The target was a bacterial peptidoglycan-binding domain-containing protein.

Target sequence: MPELSGPAWVGRFPTSTSTNDLSGNFRNNVDRFIFALEAGGARVSISATLRPPERAYLMHYSWRVARENLAPDSVPALAGVDIDWVHTNGAGETDISVSRVAARQMVAGYEIVYKPALSSNHTLGRAIDMTITNYVGKTFNDASNKATKVNSAVDLHTLGATFGVKKLASDPPHWSDNGH

Starting minibinder: MSPREYAREKLGMTDDDIDALLDKARRGRLRFTSDDYEAAERDEQLREFMQWLLRQRRRFRRR

Predicted complex (target, then binder):
């Protein structure tokens, strides 16, 4: 039996914090960048890597039901996500209002402001959210093993780019293979 | 347009949604997703709304 939509879903299919879940060359590039940072004395704290497609599906459609008035019975199914978006009243009829409240509670739990993408660099394993500290004034080897002094966030972003780990400057922890 | 008008008209938020979001912002618990930041690069009003939310943080309520 599918489980009704609502805030109990928010913890399901959690986003990974493992670099092992990053894809292909980006995984290697991130591993090399982090190694260089830690070897130079910086501290790295990873907060997100792979967003499971199941989580992206739940985030996206909760937003669409809650904010775009997508009919709950119009949400496509996703294999492996046994959710029922359609709440019913005591007569067994679709209750749109209750269905939208449940989706709204999910949106609030996910802390979503703008419609989440079904596919993103995080769902593709091509992004990592990490906070890097204790780097100012230190020297790190870049991807060509050239010693590089890092005195600013801009210097840090340039260093990461030598490894193919590109900063999205507007999103504080976000790095990716294309800077988005 | 005002931040509340933006949230209602462009983001489909109810007043309750907006109030809950403001509560998180005031408590310093507000976090934006990468989707939010990417959209804000394309949408000045969204960027202004996000900046407005971040300015709601209450510095003297941290006890």

None of these binders was made or tested, so every structure and binding effect described here is a prediction.

The first mutant replaced F with Y at position 32, in a binder loop where the ring rested on the target's V113. Against the target, this made for an essentially unchanged binder in the prediction. Tyrosine kept the V113 contact, and its hydroxyl apparently added little. The starting design remained the parent sequence, meaning the best design so far and the basis for the next mutant.

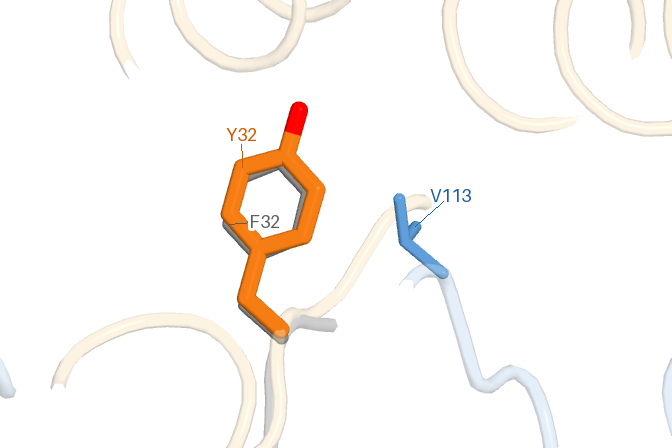
F to Y at position 32, with the old side chain in gray, the new one in orange and the target's V113 in blue. Only one of the repeated predictions is pictured each time, with dashes for its possible hydrogen bonds; the description keeps to bonds found in a majority of the models.

Next came L to E at position 11, in binder helix 1, where leucine lay against the target's Y114. The predicted call was sharply reduced binding, and the replacement was dropped. The mutant could not be placed reliably on the target. A likely reason was the cost of pulling a carboxylate out of water to face an aromatic ring.

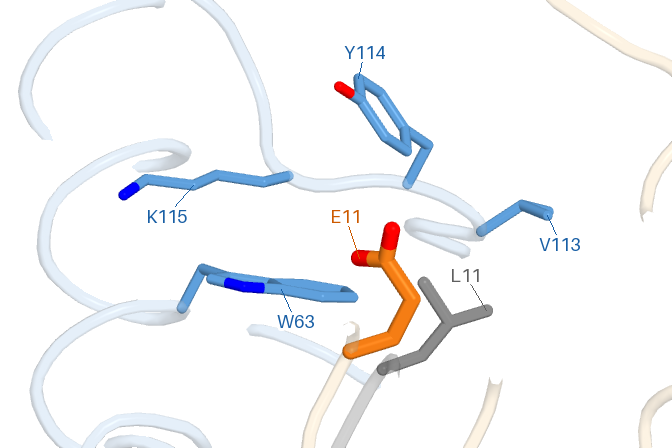
L to E at position 11, with the target's W63, V113, Y114 and K115.

One mutant combined G to Q at position 12, Y to L at position 37 and R to M at position 42. The loop glycine grazed the target's A66 and R67; in binder helix 3, Y37 covered the target's S170, D171 and P172, while R42 had no lasting partner. As I read the prediction, the set was a loss for binding, and it was not kept. No dependable bound structure emerged. Losing the broad tyrosine ring or the flexible glycine could have mattered, but the effects were inseparable.

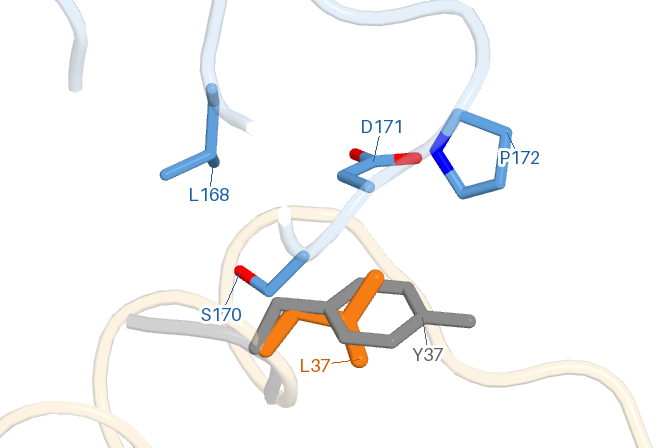
Y to L at position 37, with the target's L168, S170, D171 and P172.

D to E at position 17 lengthened an acid in binder helix 2 that lay against the target's R104 and formed a salt bridge with it. Placed in the parent sequence, this replacement shifted predicted binding favorably and was carried forward. Glutamate kept those interactions and added a salt bridge to the target's R67, although the binder's K24 stopped packing against the target's E111. The extra methylene probably let the carboxylate reach both arginines.

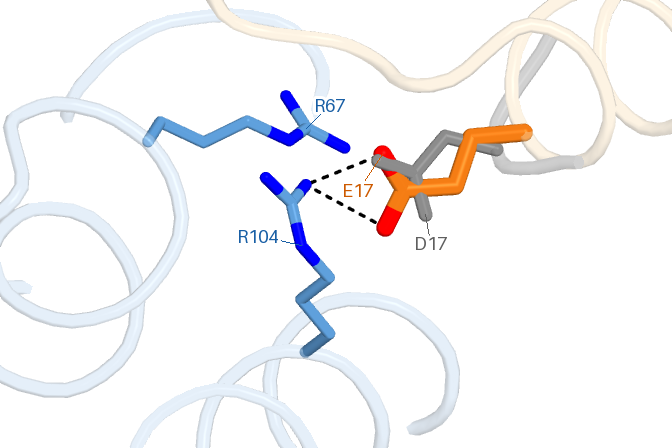
D to E at position 17, with the target's R67 and R104.

M to W at position 13, E to V at position 17 and L to I at position 46 came together. The loop methionine touched the target's R67, the glutamate paired with its R67 and R104, and the leucine, in binder helix 4, met its Y114. Relative to the parent sequence, this mutant was predicted to bind far worse and was discarded. Its position on the target was uncertain. Removing the charge beside the arginines was a plausible cause, though tryptophan's bulk or isoleucine's branching could have contributed.

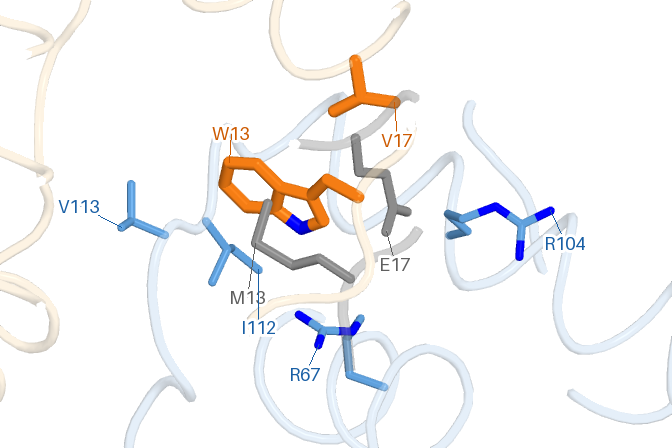
M to W at position 13 and E to V at position 17, with the target's R67, R104, I112 and V113.

L to P at position 11 changed a leucine that now touched the target's W63 as well as Y114. With proline, the modelled association deteriorated badly, and the parent sequence stood. No convincing binding arrangement was found. Proline lacks the amide hydrogen that sustains a helix, so it may have distorted helix 1 while also shortening the reach toward the aromatic rings.

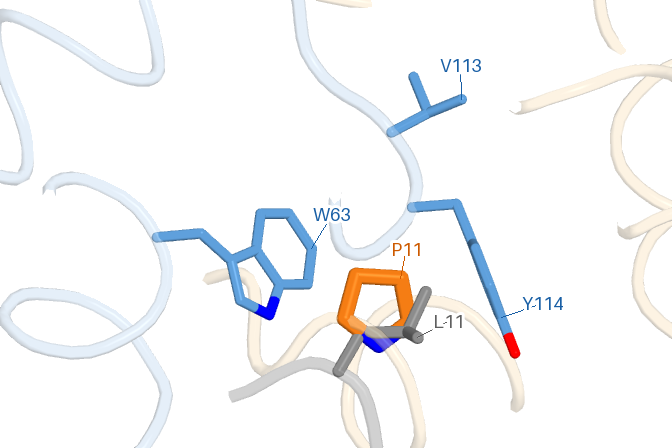
L to P at position 11, with the target's W63, V113 and Y114.

E to W at position 17 exchanged the acid that bridged the target's R67 and R104 for a large neutral ring. Against the target, this made for a much worse predicted binder, so glutamate stayed. The new contacts could not be assigned with confidence. Tryptophan can stack against arginine, but here that apparently could not substitute for charge pairing.

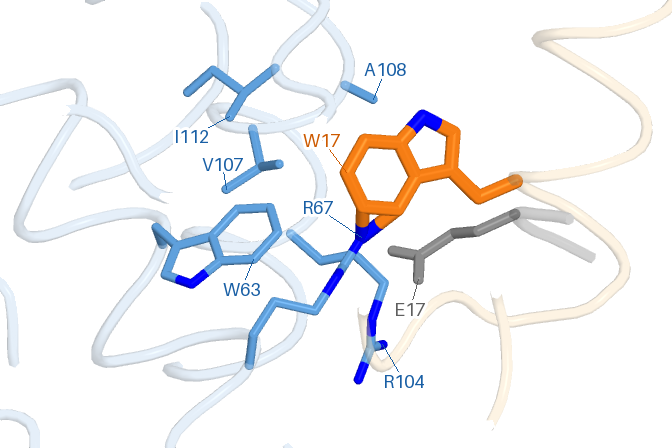
E to W at position 17, with target residues including W63, R67 and R104.

The next replacement was A to V at position 39, in binder helix 3, where a methyl group met the target's Y114. The computed verdict was reduced binding, and alanine was retained. Valine still touched Y114, but the binder's T14 lost its contact with the target's R104. Valine branches close to the backbone and suits helices less well, which may have nudged the binder out of place.

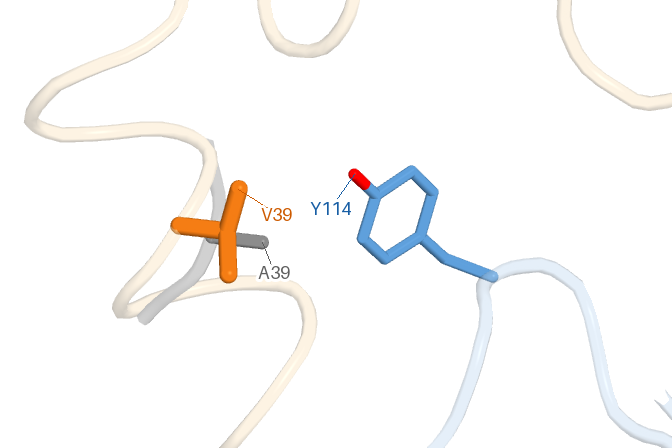
A to V at position 39, with the target's Y114.

Another mutant joined E to D at position 17, Y to S at position 37 and A to M at position 39. On the target, the glutamate had engaged R67 and R104, the tyrosine S170 and D171, and the alanine Y114. I read the prediction as a large loss for binding, and none of these replacements went forward. There was no trustworthy complex to inspect. Returning to aspartate presumably surrendered the earlier gain, and serine offered less surface than tyrosine, but each replacement's share was unknown.

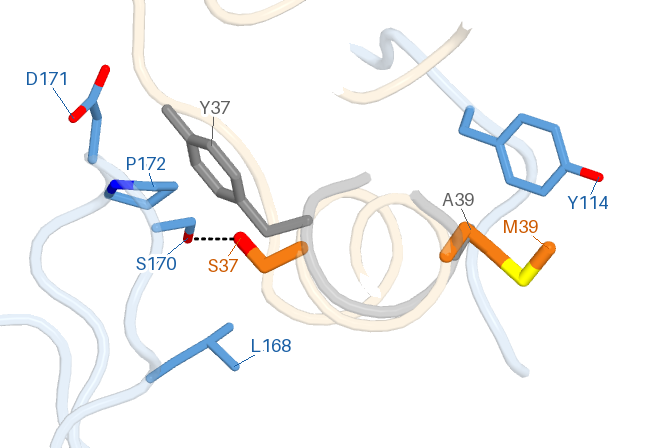
Y to S at position 37 and A to M at position 39, with target residues including Y114, S170 and D171.

M to A at position 13 trimmed the binder loop residue that leaned on the target's R67. Introduced into the parent sequence, it moved predicted binding in a favorable direction and was adopted. Alanine only brushed the target's R67 and R104. Elsewhere, the binder's L11 gained a backbone hydrogen bond to R67, and its E38 settled against the target's H180. The binder's T14 lost its packing on R104, and its D35 lost a hydrogen bond to the target's A117 backbone. The smaller side chain may have let the neighboring backbone approach R67.

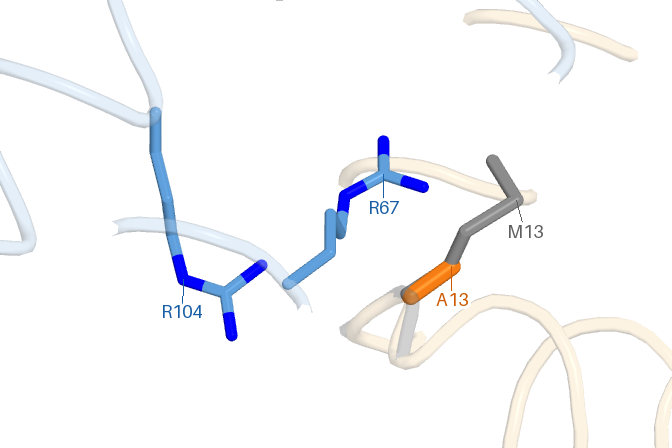
M to A at position 13, with the target's R67 and R104.

L to Y at position 11 was then combined with G to Q at position 12 and E to L at position 41. The leucine contacted the target's W63 and Y114, and the backbone at positions 11 and 12 hydrogen-bonded to the target's R67 and R104, respectively. The helix 3 glutamate skimmed the target's L168 and S170. Compared with the parent sequence, the mutant was expected to bind much worse and was set aside. It had no well-defined placement. Larger residues at positions 11 and 12 might have disturbed the backbone bonds, though no replacement was isolated.

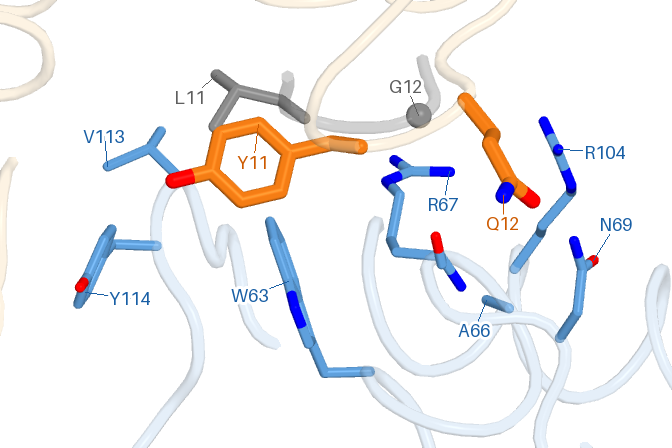
L to Y at position 11 and G to Q at position 12, with target residues including W63, R67, R104 and Y114.

F to I at position 32, T to D at position 33 and D to A at position 36 altered binder helix 3 and the loop before it. Phenylalanine sat on the target's V113, threonine grazed its D171, and aspartate now made only marginal contact with its V113 and Y114. With these replacements, the modelled association seemed to improve, and the mutant became the parent sequence.

Isoleucine kept the V113 contact, the new aspartate formed a salt bridge with the target's R51, and alanine packed against Y114. The binder's D35 regained its bond to the target's A117, while F49 and L53 of binder helix 4 reached V113. Added charge pairing and a less polar face toward V113 and Y114 may both have helped, but the credit belonged to the set.

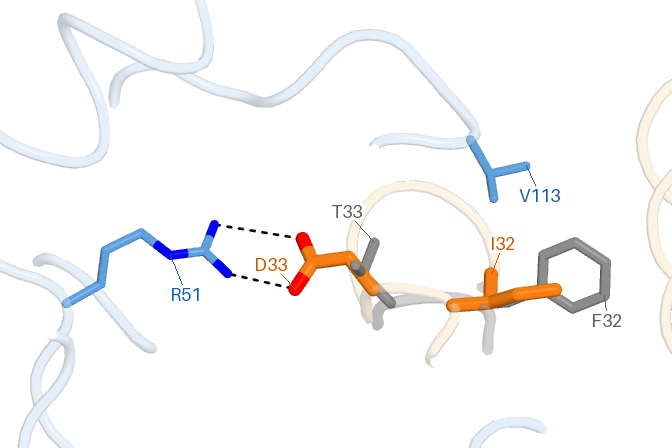
F to I at position 32 and T to D at position 33, with the target's R51 and V113.

L to P at position 11 recurred in this parent sequence, where leucine touched the target's W63 and Y114 and bonded through its backbone to the target's R67. Against the target, it made for a far worse binder by prediction, and leucine stayed. Proline kept the W63 and R67 interactions but lost Y114. The binder's E38 also left the target's L168, and its F49 and L53 left the target's V113. This suggested that leucine helped seat distant parts of the interface.

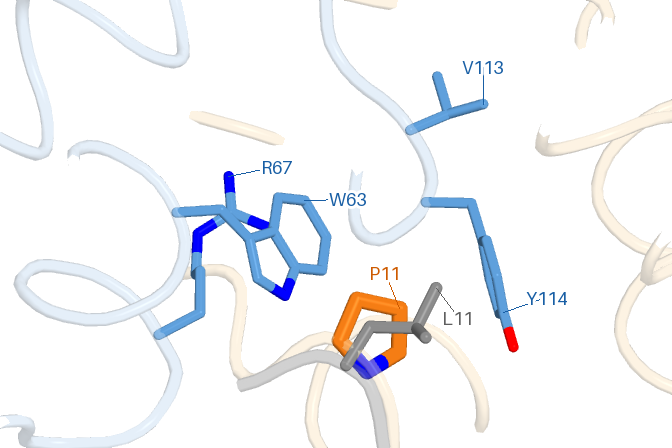
L to P at position 11, with the target's W63, R67, V113 and Y114.

A to K at position 36 put a long, positive side chain where alanine met the target's Y114. The predicted call was greatly weakened binding, and the parent sequence was unchanged. No reliable fit was found. Lysine probably crowded the site or brought charge into a sheltered spot, although there were no contacts to confirm either idea.

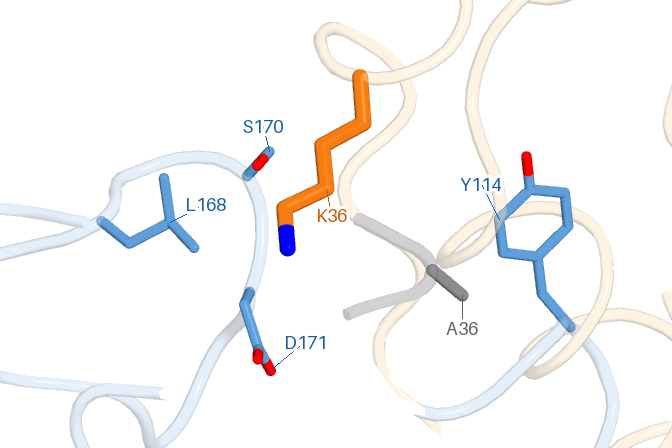
A to K at position 36, laid onto the parent sequence's pose, with the target's Y114, L168, S170 and D171.

T to S at position 14, K to A at position 24 and D to S at position 33 followed together. The loop threonine lightly touched the target's R104, the helix 2 lysine packed against and paired with its E111, and the aspartate paired with its R51. To my eye, the prediction showed a heavy loss for binding, and the set was dropped. Serine 14 still brushed R104, alanine 24 had no steady partner, and serine 33 only grazed the target's D171. The binder's E41 gained a hydrogen bond to the target's S170. The lost salt bridges were the likeliest cause, though their separate costs were unresolved.

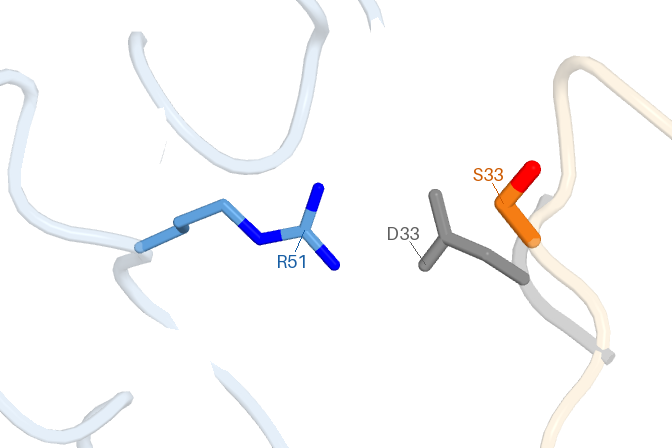
D to S at position 33, with the target's R51.

A to L at position 39 enlarged a helix 3 residue lying against the target's Y114. Placed in the parent sequence, it left predicted binding about where it was and was not adopted. Leucine maintained the Y114 contact, while the binder's D35 lost its bond to the target's A117. Size alone therefore seemed a poor explanation for the valine result; branching near the backbone, or the different parent sequence, may have mattered more.

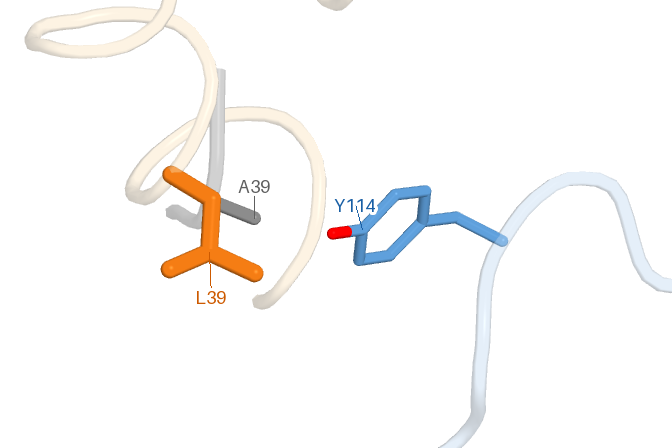
A to L at position 39, with the target's Y114.

D to T at position 35 removed a helix 3 acid that formed a salt bridge with the target's R51, touched its A117 and hydrogen-bonded to that residue's backbone. Relative to the parent sequence, the mutant was predicted to bind about the same, and aspartate was retained. Threonine made only glancing contact with the target's K115 and A117. The contacts did not explain why so little changed.

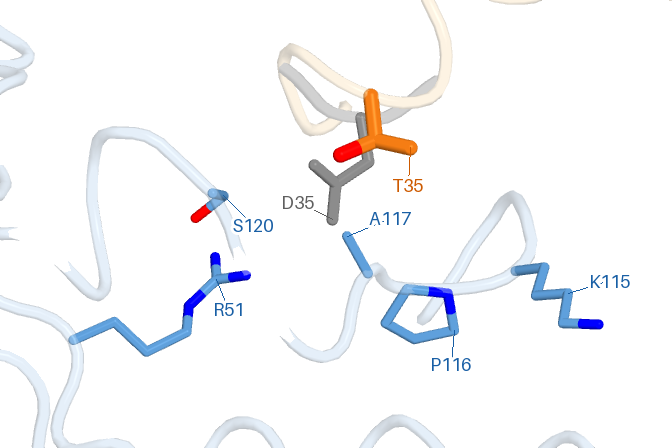
D to T at position 35, with the target's R51, K115, P116, A117 and S120.

The best design overall carried D to E at position 17, M to A at position 13, F to I at position 32, T to D at position 33 and D to A at position 36. It was predicted to bind far better than the starting design, with a confidently modelled interface.

Final sequence: MSPREYAREKLGATDDEIDALLDKARRGRLRIDSDAYEAAERDEQLREFMQWLLRQRRRFRRR

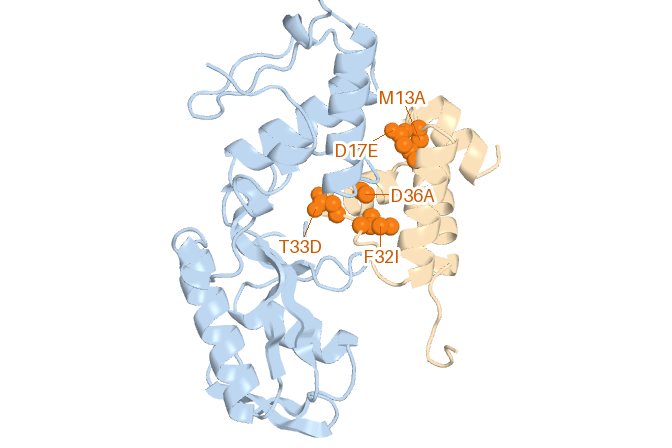
The whole final complex, with the target in pale blue, the binder in pale orange and side chains that differ from the start as orange spheres.

The predictions favored a nonpolar binder surface over the target's W63, V113 and Y114. Leucine at binder position 11 appeared central, accompanied by the binder's A36, A39 and L46 around Y114 and its L21, I32, F49 and L53 around V113. Position 39 accepted alanine or leucine, and position 32 accommodated aromatic residues or isoleucine.

They also favored complementary charges, most clearly glutamate at binder position 17, long enough to reach the target's R67 and R104. Alanine suited nearby position 13. Support for aspartate at position 33 facing the target's R51, lysine at position 24 facing its E111, glycine at position 12 and tyrosine at position 37 came only from combined replacements. The acid at position 35 looked replaceable despite its contacts.

The predictions argued against glutamate or proline at position 11, tryptophan at position 17, lysine at position 36 and valine at position 39, and cautioned against removing the charges at positions 24 and 33 together.